# Designing a minibinder for an SMI1/KNR4 family protein

The target is an SMI1/KNR4 family protein from Bacteroidales, possibly a single domain of it.

Target sequence: MTAAQFVTAIREITPDESKFTKMPEGFAQIYLDELFIGNKSIHTNVEPENAIIDLMSNYDVSKLIIMIFSFNKSNELKETEPFTFFGWREAFPLAIHKATGEIVEIDWADDNCIVSYIAKDQQSYLDLLFALQENSLSTLFSDRQKWSTEQLAEIAGGSKYQPHLTDLLS

The starting binder has 70 residues and three helices: MPSEVFRKLVERLDRRLEFYEKYNGHRSKRAFEAYIRHIFLKFFKGLDDEDFREFNRLFAEYREKLDALR

Backbone model:
């Protein structure tokens, strides 16, 4: 999905605090605060295929966390020759591989070392994040997951992107 | 007595907190906050009312320890 589609989709599925019952004190507020996506007053034209760059340039995602995935602040993108660093899986850096367009996790101690393949491109990464958020809501408010690990891998671009999902979901 | 599901939940959180207390690198606080939520949701449906009361107290303790992380 594009950046604008992703923002609309996240806002549409985000429940009211009143939907949370039997939660630890403060949990619902933190959960909802971490789904907040802000607007920016300045708009930059970005090609739709550059969905992560568009999202970070044109929206405030500094508070957005889906499961353990988060974003840098929009003006803190580290660049190396092969990689544009945009976010995090837990405390570990995520980057766009410039040559392939893939979303990859880079070793925190060696910024030339790919340790995981996350998604095939920027739009597929947003598709994956949205699907993961749908599963998170299903855990809270339903008896079944919407997406299996294999379906999430297909959303991310195929079986190449499944190993990190197996770890995440175990 | 806390259930086995609750004990496993706490074990996973304590182990990960130990990692972040030693690592304590950039974004350790935010990373562990997200981890608590993620792991709690994995165990959520297996918790009984007693587990919930105990986790509510324990959650406050984790939040205090988070304040010491970067």
């Amino acid at each position: 999905m594009t950046a604008a589609q992703f923002v609309t989709a996240i806002r549409e599925i985000t429940p009211d605090e009143s939907k949370f019952t039997k939660m630890p004190e403060g949990f619902a507020q933190i959960y909802l605060d971490e789904l907040f996506i802000g607007n920016k007053s300045i708009h930059t034209n970005v090609e739709p295929e550059n969905a992560i760059i568009d999202l970070m340039s044109n929206y405030d995602v500094s508070k957005l966390i889906i499961m353990i995935f988060s974003f840098n602040k929009s003006n803190e993108l580290k660049e190396t020759e092969p990689f544009t660093f945009f976010g995090w899986r837990e405390a570990f850096p995520l980057a766009i591989h410039k040559a392939t367009g893939e979303i990859v996790e880079i070793d925190w101690a060696d910024d030339n070392c790919i340790v995981s393949y996350i998604a095939k491109d920027q739009q597929s990464y947003l598709d994956l994040l949205f699907a993961l958020q749908e599963n998170s809501l299903s855990t809270l408010f339903s008896d079944r997951q919407k997406w299996s690990t294999e379906q999430l891998a297909e959303i991310a671009g195929g079986s190449k992107y499944q190993p990190h999902l197996t770890d995440l979901l175990s | 007595m806390p259930s086995e599901v609750f004990r496993k939940l706490v074990e996973r959180l304590d182990r990960r907190l130990e990692f972040y207390e030693k690592y304590n690198g950039h974004r350790s606080k935010r990373a562990f906050e997200a981890y608590i939520r993620h792991i709690f949701l994995k165990f959520f449906k297996g918790l009984d009312d007693e587990d919930f009361r105990e986790f509510n107290r324990l959650f406050a303790e984790y939040r205090e320890k988070l304040d010491a992380l970067r």

The site combines hydrophobic target residues, including F27, I65, I68 and L140, with charged ones such as K22, E34 and E90. The binder's second helix makes most of the contacts. All structures here are modelled, and every effect on binding is a prediction. Each step edits the working design, the best so far, and is compared with it.

## Step 1: Y20I/F59M

This pair ranks far worse. In helix 1, binder Y20 hydrogen-bonds to target E90 and packs against E90 and A91; isoleucine, with no hydroxyl, only grazes E90. In helix 3, methionine loses F59's contact with target P24. Either loss could matter.

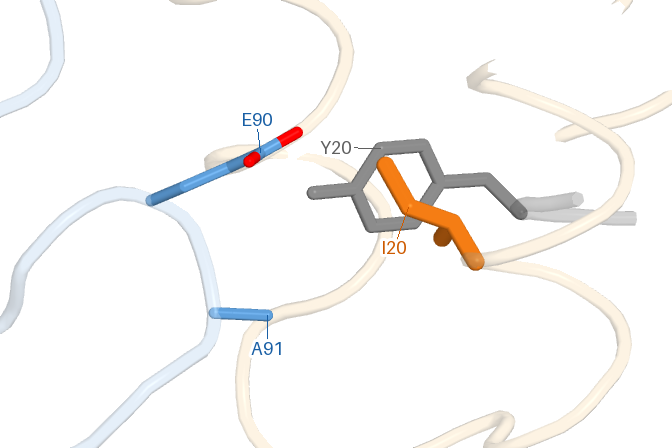
Y20I near target E90 and A91, with the old side chain gray, the new one orange and target residues blue. These views use one predicted model apiece and draw its polar contacts as dashes; the text follows the consensus of the predictions, so the two can differ.

## Step 2: R27S/L41Y

These edits are expected to hurt greatly, and the binder cannot be placed reliably. Its loop residue R27 had hydrogen-bonded to target S70 and rested on W88, while L41 in helix 2 met target F27 and L140. Serine may be too short, or tyrosine too bulky.

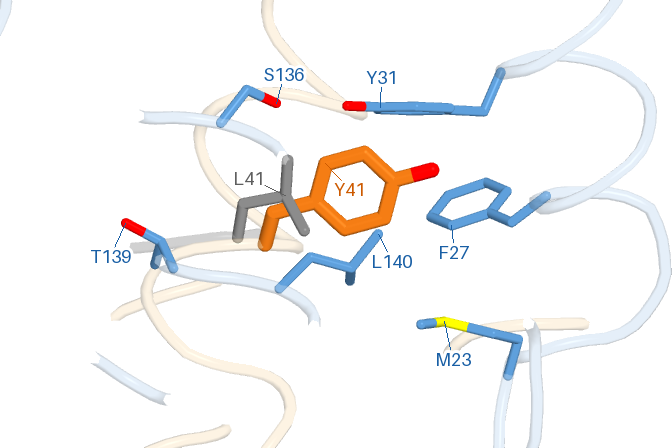
L41Y among target F27, Y31, T139 and L140.

## Step 3: A31L/D49N

The result is far inferior by the score, with no dependable pose. Binder A31 in helix 2 lies against target E90 and A91, where leucine may not fit. In helix 3, asparagine removes the charge behind D49's salt bridge to target K22.

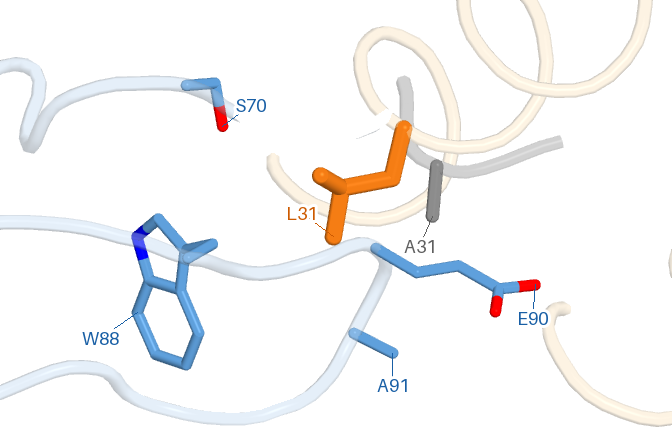
A31L beside target W88, E90 and A91.

## Step 4: Y20K/R30L

The design ranks far worse, and its placement is uncertain. Lysine removes binder Y20's ring from target E90 and A91. Leucine cannot supply the hydrogen bond that R30, in helix 2, makes to the backbone of target S62.

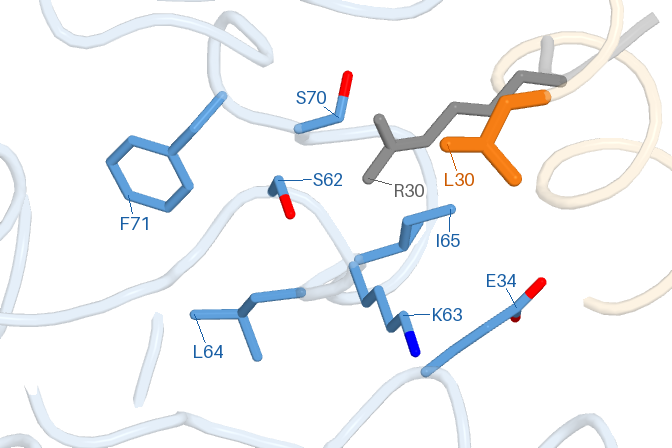
R30L near target S62, I65 and S70.

## Step 5: H38F/L41I

These helix 2 edits are expected to help. Phenylalanine gives up histidine's hydrogen bond to the backbone of target L168, but packs against M67 as well as I68 and L168. Isoleucine keeps target F27 and L140 and adds Y31 and T139. Broader hydrophobic packing plausibly explains the gain, despite binder K45 losing its salt bridge to target D143. Both edits enter the working design.

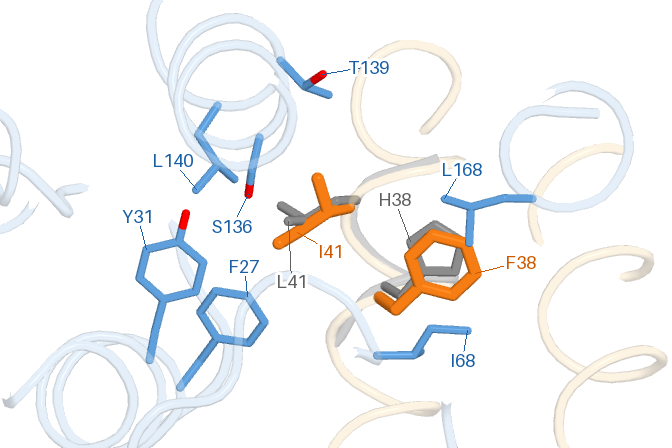
L41I and H38F with target F27, Y31, I68, L140 and L168.

## Step 6: R30E/N56L

This variant ranks worse. Binder E30 trades arginine's contacts with target S62 and I65 for a salt bridge to K73. In helix 3, leucine still touches target P24 but loses N56's hydrogen bond to the E25 backbone. Other contacts also disappear, including binder D49's bridge to target K22.

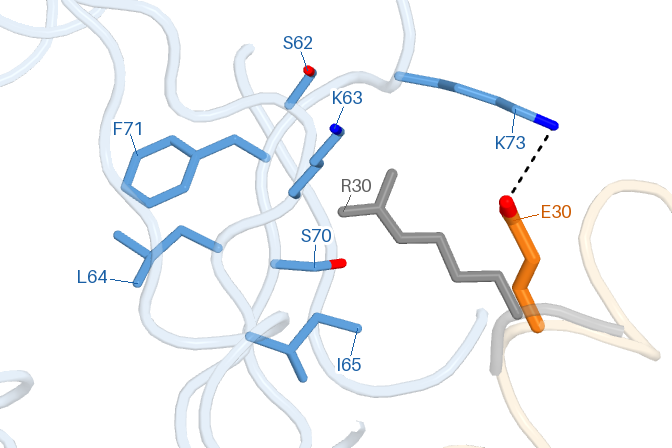
R30E near target S62, I65 and K73.

## Step 7: R12T/D49L

A large drop in rank follows. Binder R12 in helix 1 only brushes target S170, and threonine makes no stable contact. Leucine at 49 forfeits the salt bridge to target K22, the more obvious loss, though the edits are not tested separately.

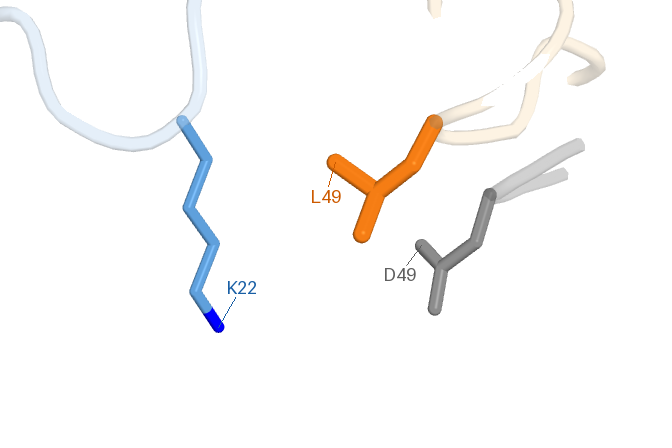
D49L beside target K22.

## Step 8: R12Y/N56K

By the score, this pair is far inferior. Binder Y12 finds no lasting partner, and K56 keeps target P24 but loses the E25 backbone bond. Elsewhere, binder F19 leaves target F92, and binder K42 loses its bond to target L168. These modest changes do not clearly explain so large a drop.

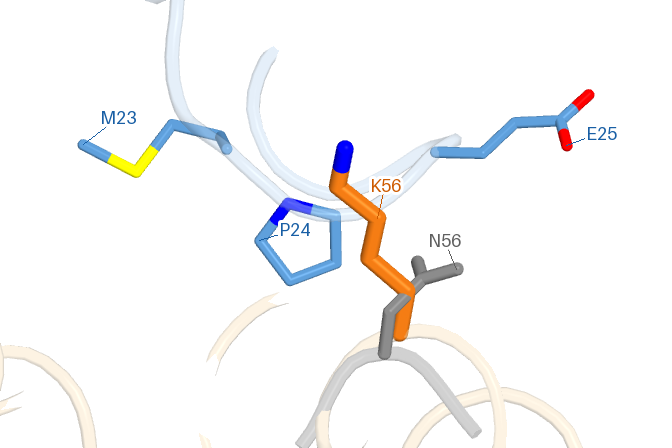
N56K near target M23, P24 and E25.

## Step 9: R12H/R16E

These helix 1 edits are expected to hurt badly, and no reliable complex emerges. Binder R16 had formed a salt bridge with target E90, so glutamate there would probably be repelled. Histidine at 12 may also contribute.

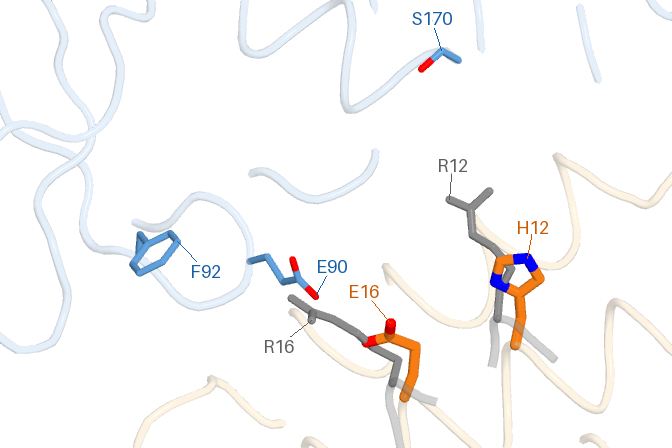
R16E and R12H near target E90, F92 and S170.

## Step 10: R37W/F55Y

The variant ranks far worse and lacks a trustworthy pose. In helix 2, binder R37 packs against target F27 and I30 while pairing with E34; tryptophan is bulky and cannot supply that charge. Tyrosine adds a hydroxyl to binder F55, which lies on target P24.

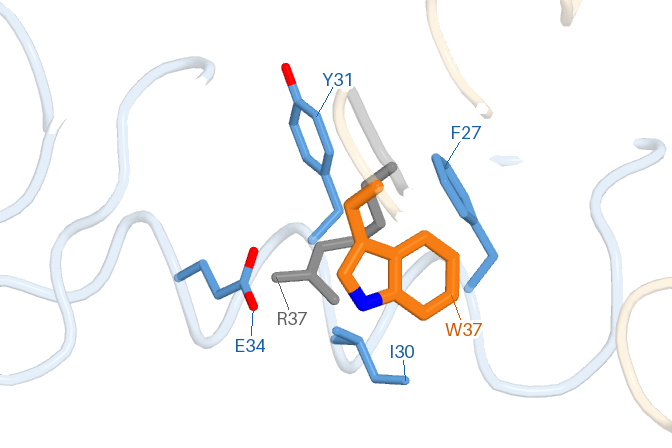
R37W among target F27, I30, Y31 and E34.

## Step 11: R30I/Y35K

This combination is far inferior by the score, with the binding mode unresolved. Isoleucine cannot make binder R30's hydrogen bond to target S62, and lysine removes the helix 2 ring that packs on target E90. Placing a positive charge near that glutamate does not rescue the design.

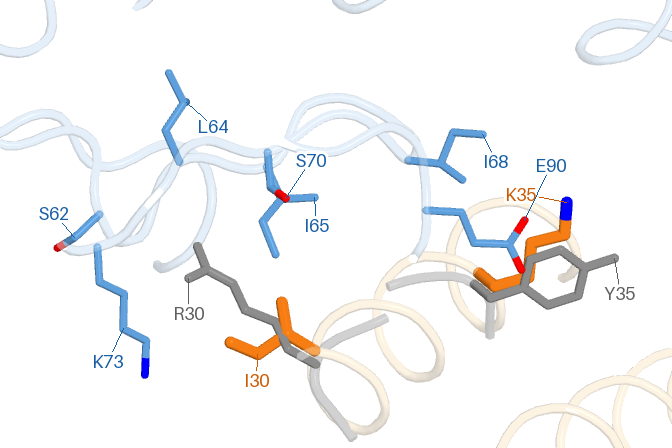
R30I and Y35K with target S62, I65, K73 and E90.

## Step 12: A34I/G46Q

The design ranks better. In helix 2, isoleucine reaches target I65 and I68, where alanine met only I65. Binder Q46 makes no stable target contact, although glutamine generally suits a helix better than glycine, so either edit could contribute.

Binder R12 and R27 gain hydrogen bonds to the backbones of target S170 and E90, respectively. Binder R30 switches from target S62 to a salt bridge with E34, and binder N56 loses its bond to target E25. Both edits are carried forward.

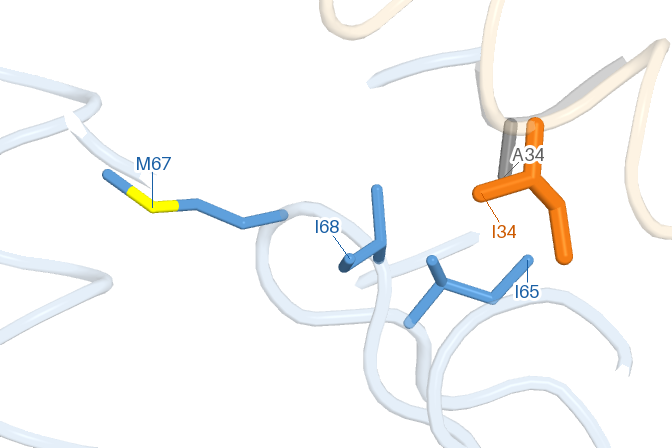
A34I beside target I65, M67 and I68.

## Step 13: Y23R/F44L

The rank is essentially unchanged, so the working design stays. Arginine in the binder's loop packs on target W108, as tyrosine did. In helix 2, the smaller L44 keeps target M23 but loses L140. Neither ring appears indispensable.

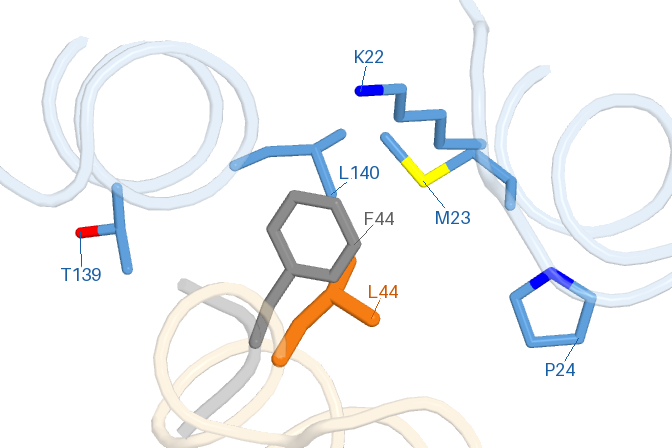
F44L near target M23 and L140.

## Step 14: Y20L/F44Y

Together these edits are expected to hurt. Binder Y44 preserves phenylalanine's contacts with target M23 and L140. Binder L20, however, loses the hydrogen bond to target E90 and the packing on E90 and W108, and hardly reaches A91. That makes position 20 the likelier cause.

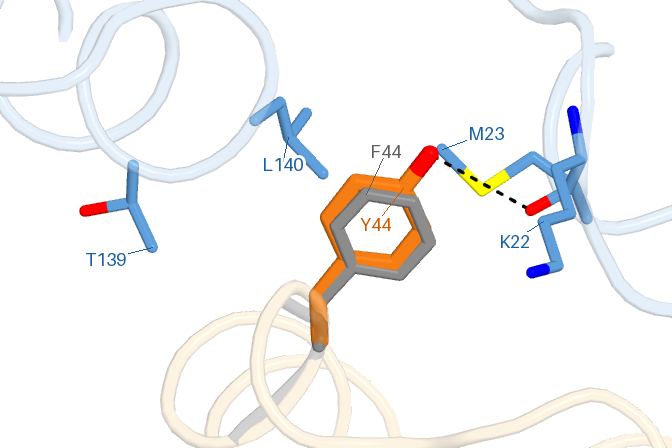
F44Y near target M23, T139 and L140.

## Step 15: A31G/F38H

The score is about level, and neither edit is kept. Binder G31 scarcely touches target E90 and A91. Restoring binder H38 gives up target M67 but recovers the L168 backbone bond. This hints that L41I mattered more in step 5, though the other changes prevent a clean comparison.

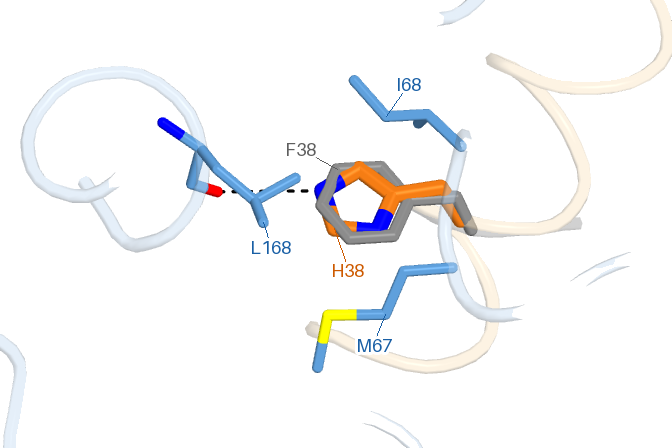
F38H beside target M67, I68 and L168.

## Step 16: A31M/F52D

This pair ranks far worse. Binder M31 adds contact with target W88, but binder R27 loses its hydrogen bonds to target S70 and E90, suggesting crowding. In helix 3, aspartate also abandons F52's packing on target P24.

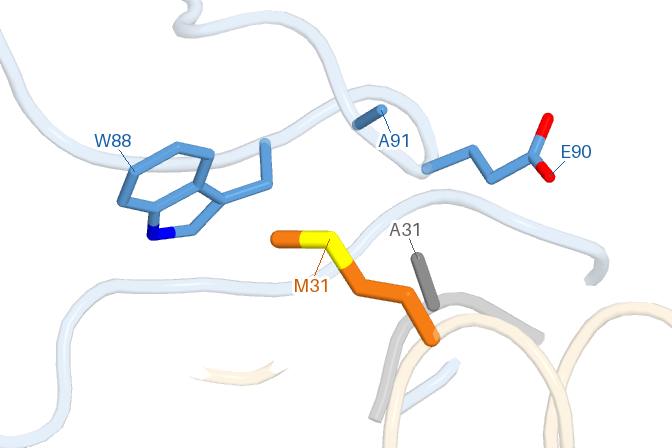
A31M against target W88, E90 and A91.

## Step 17: R30E/K45S

These edits are expected to make little difference and are not retained. Binder E30 pairs with target K73, whereas arginine paired with E34. In helix 2, serine exchanges K45's contacts with target F141 and S142 for a hydrogen bond to D143. Position 30 seems to accept either charge, so R30E alone may not explain step 6.

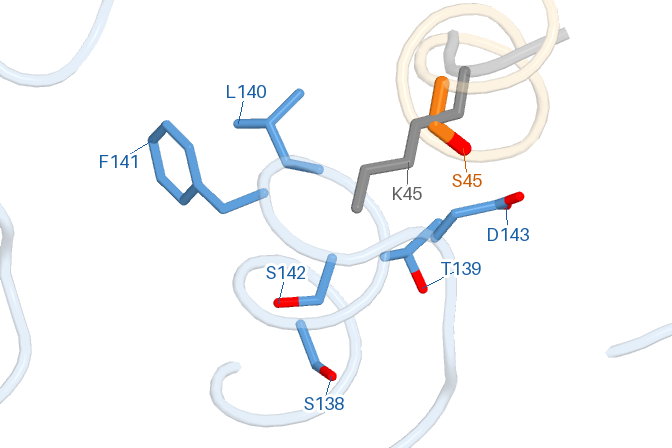
K45S near target F141, S142 and D143.

## The final design

The best design comes from step 12 and carries A34I/H38F/L41I/G46Q. It ranks far better than the start, and its interface is predicted with confidence.

Final sequence: MPSEVFRKLVERLDRRLEFYEKYNGHRSKRAFEIYIRFIFIKFFKQLDDEDFREFNRLFAEYREKLDALR

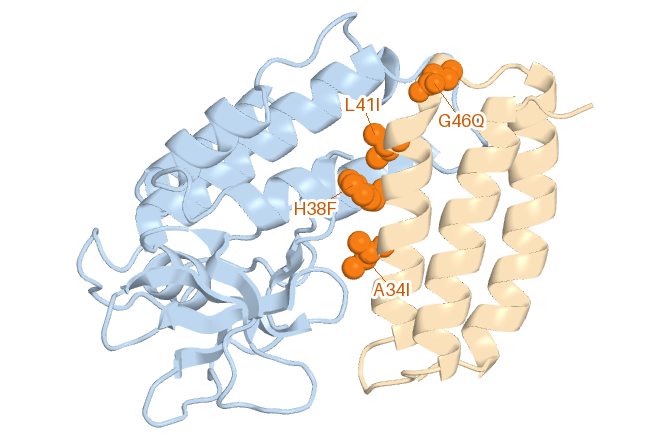
The final complex, with the target pale blue, the binder pale orange and side chains that differ from the start as orange spheres.

## What this target wants

The predictions favor a hydrophobic face on binder helix 2. Isoleucine at 34 covers target I65 and I68, and isoleucine at 41 meets target F27, Y31, T139 and L140. Phenylalanine or histidine at 38 lies against target I68 and L168. Binder F40, F44 and F52 cover the patch around target M23 and P24.

Around target E90, they favor the binder's positively charged R16, the ring and hydroxyl of Y20, the long hydrogen-bonding R27 and a small residue at 31. Binder R37 and D49 supply opposite charges to target E34 and K22. Positions 23, 44 and 45 tolerate some change, and 30 appears to suit a charged residue.

The changes to avoid are bulk at binder position 31, tyrosine at 41, replacing Y20, and removing the salt bridges at 16, 37 or 49. Variants altering R12 or N56 also rank worse, for less obvious reasons. Because every step pairs two edits, each preference for an individual position remains an inference.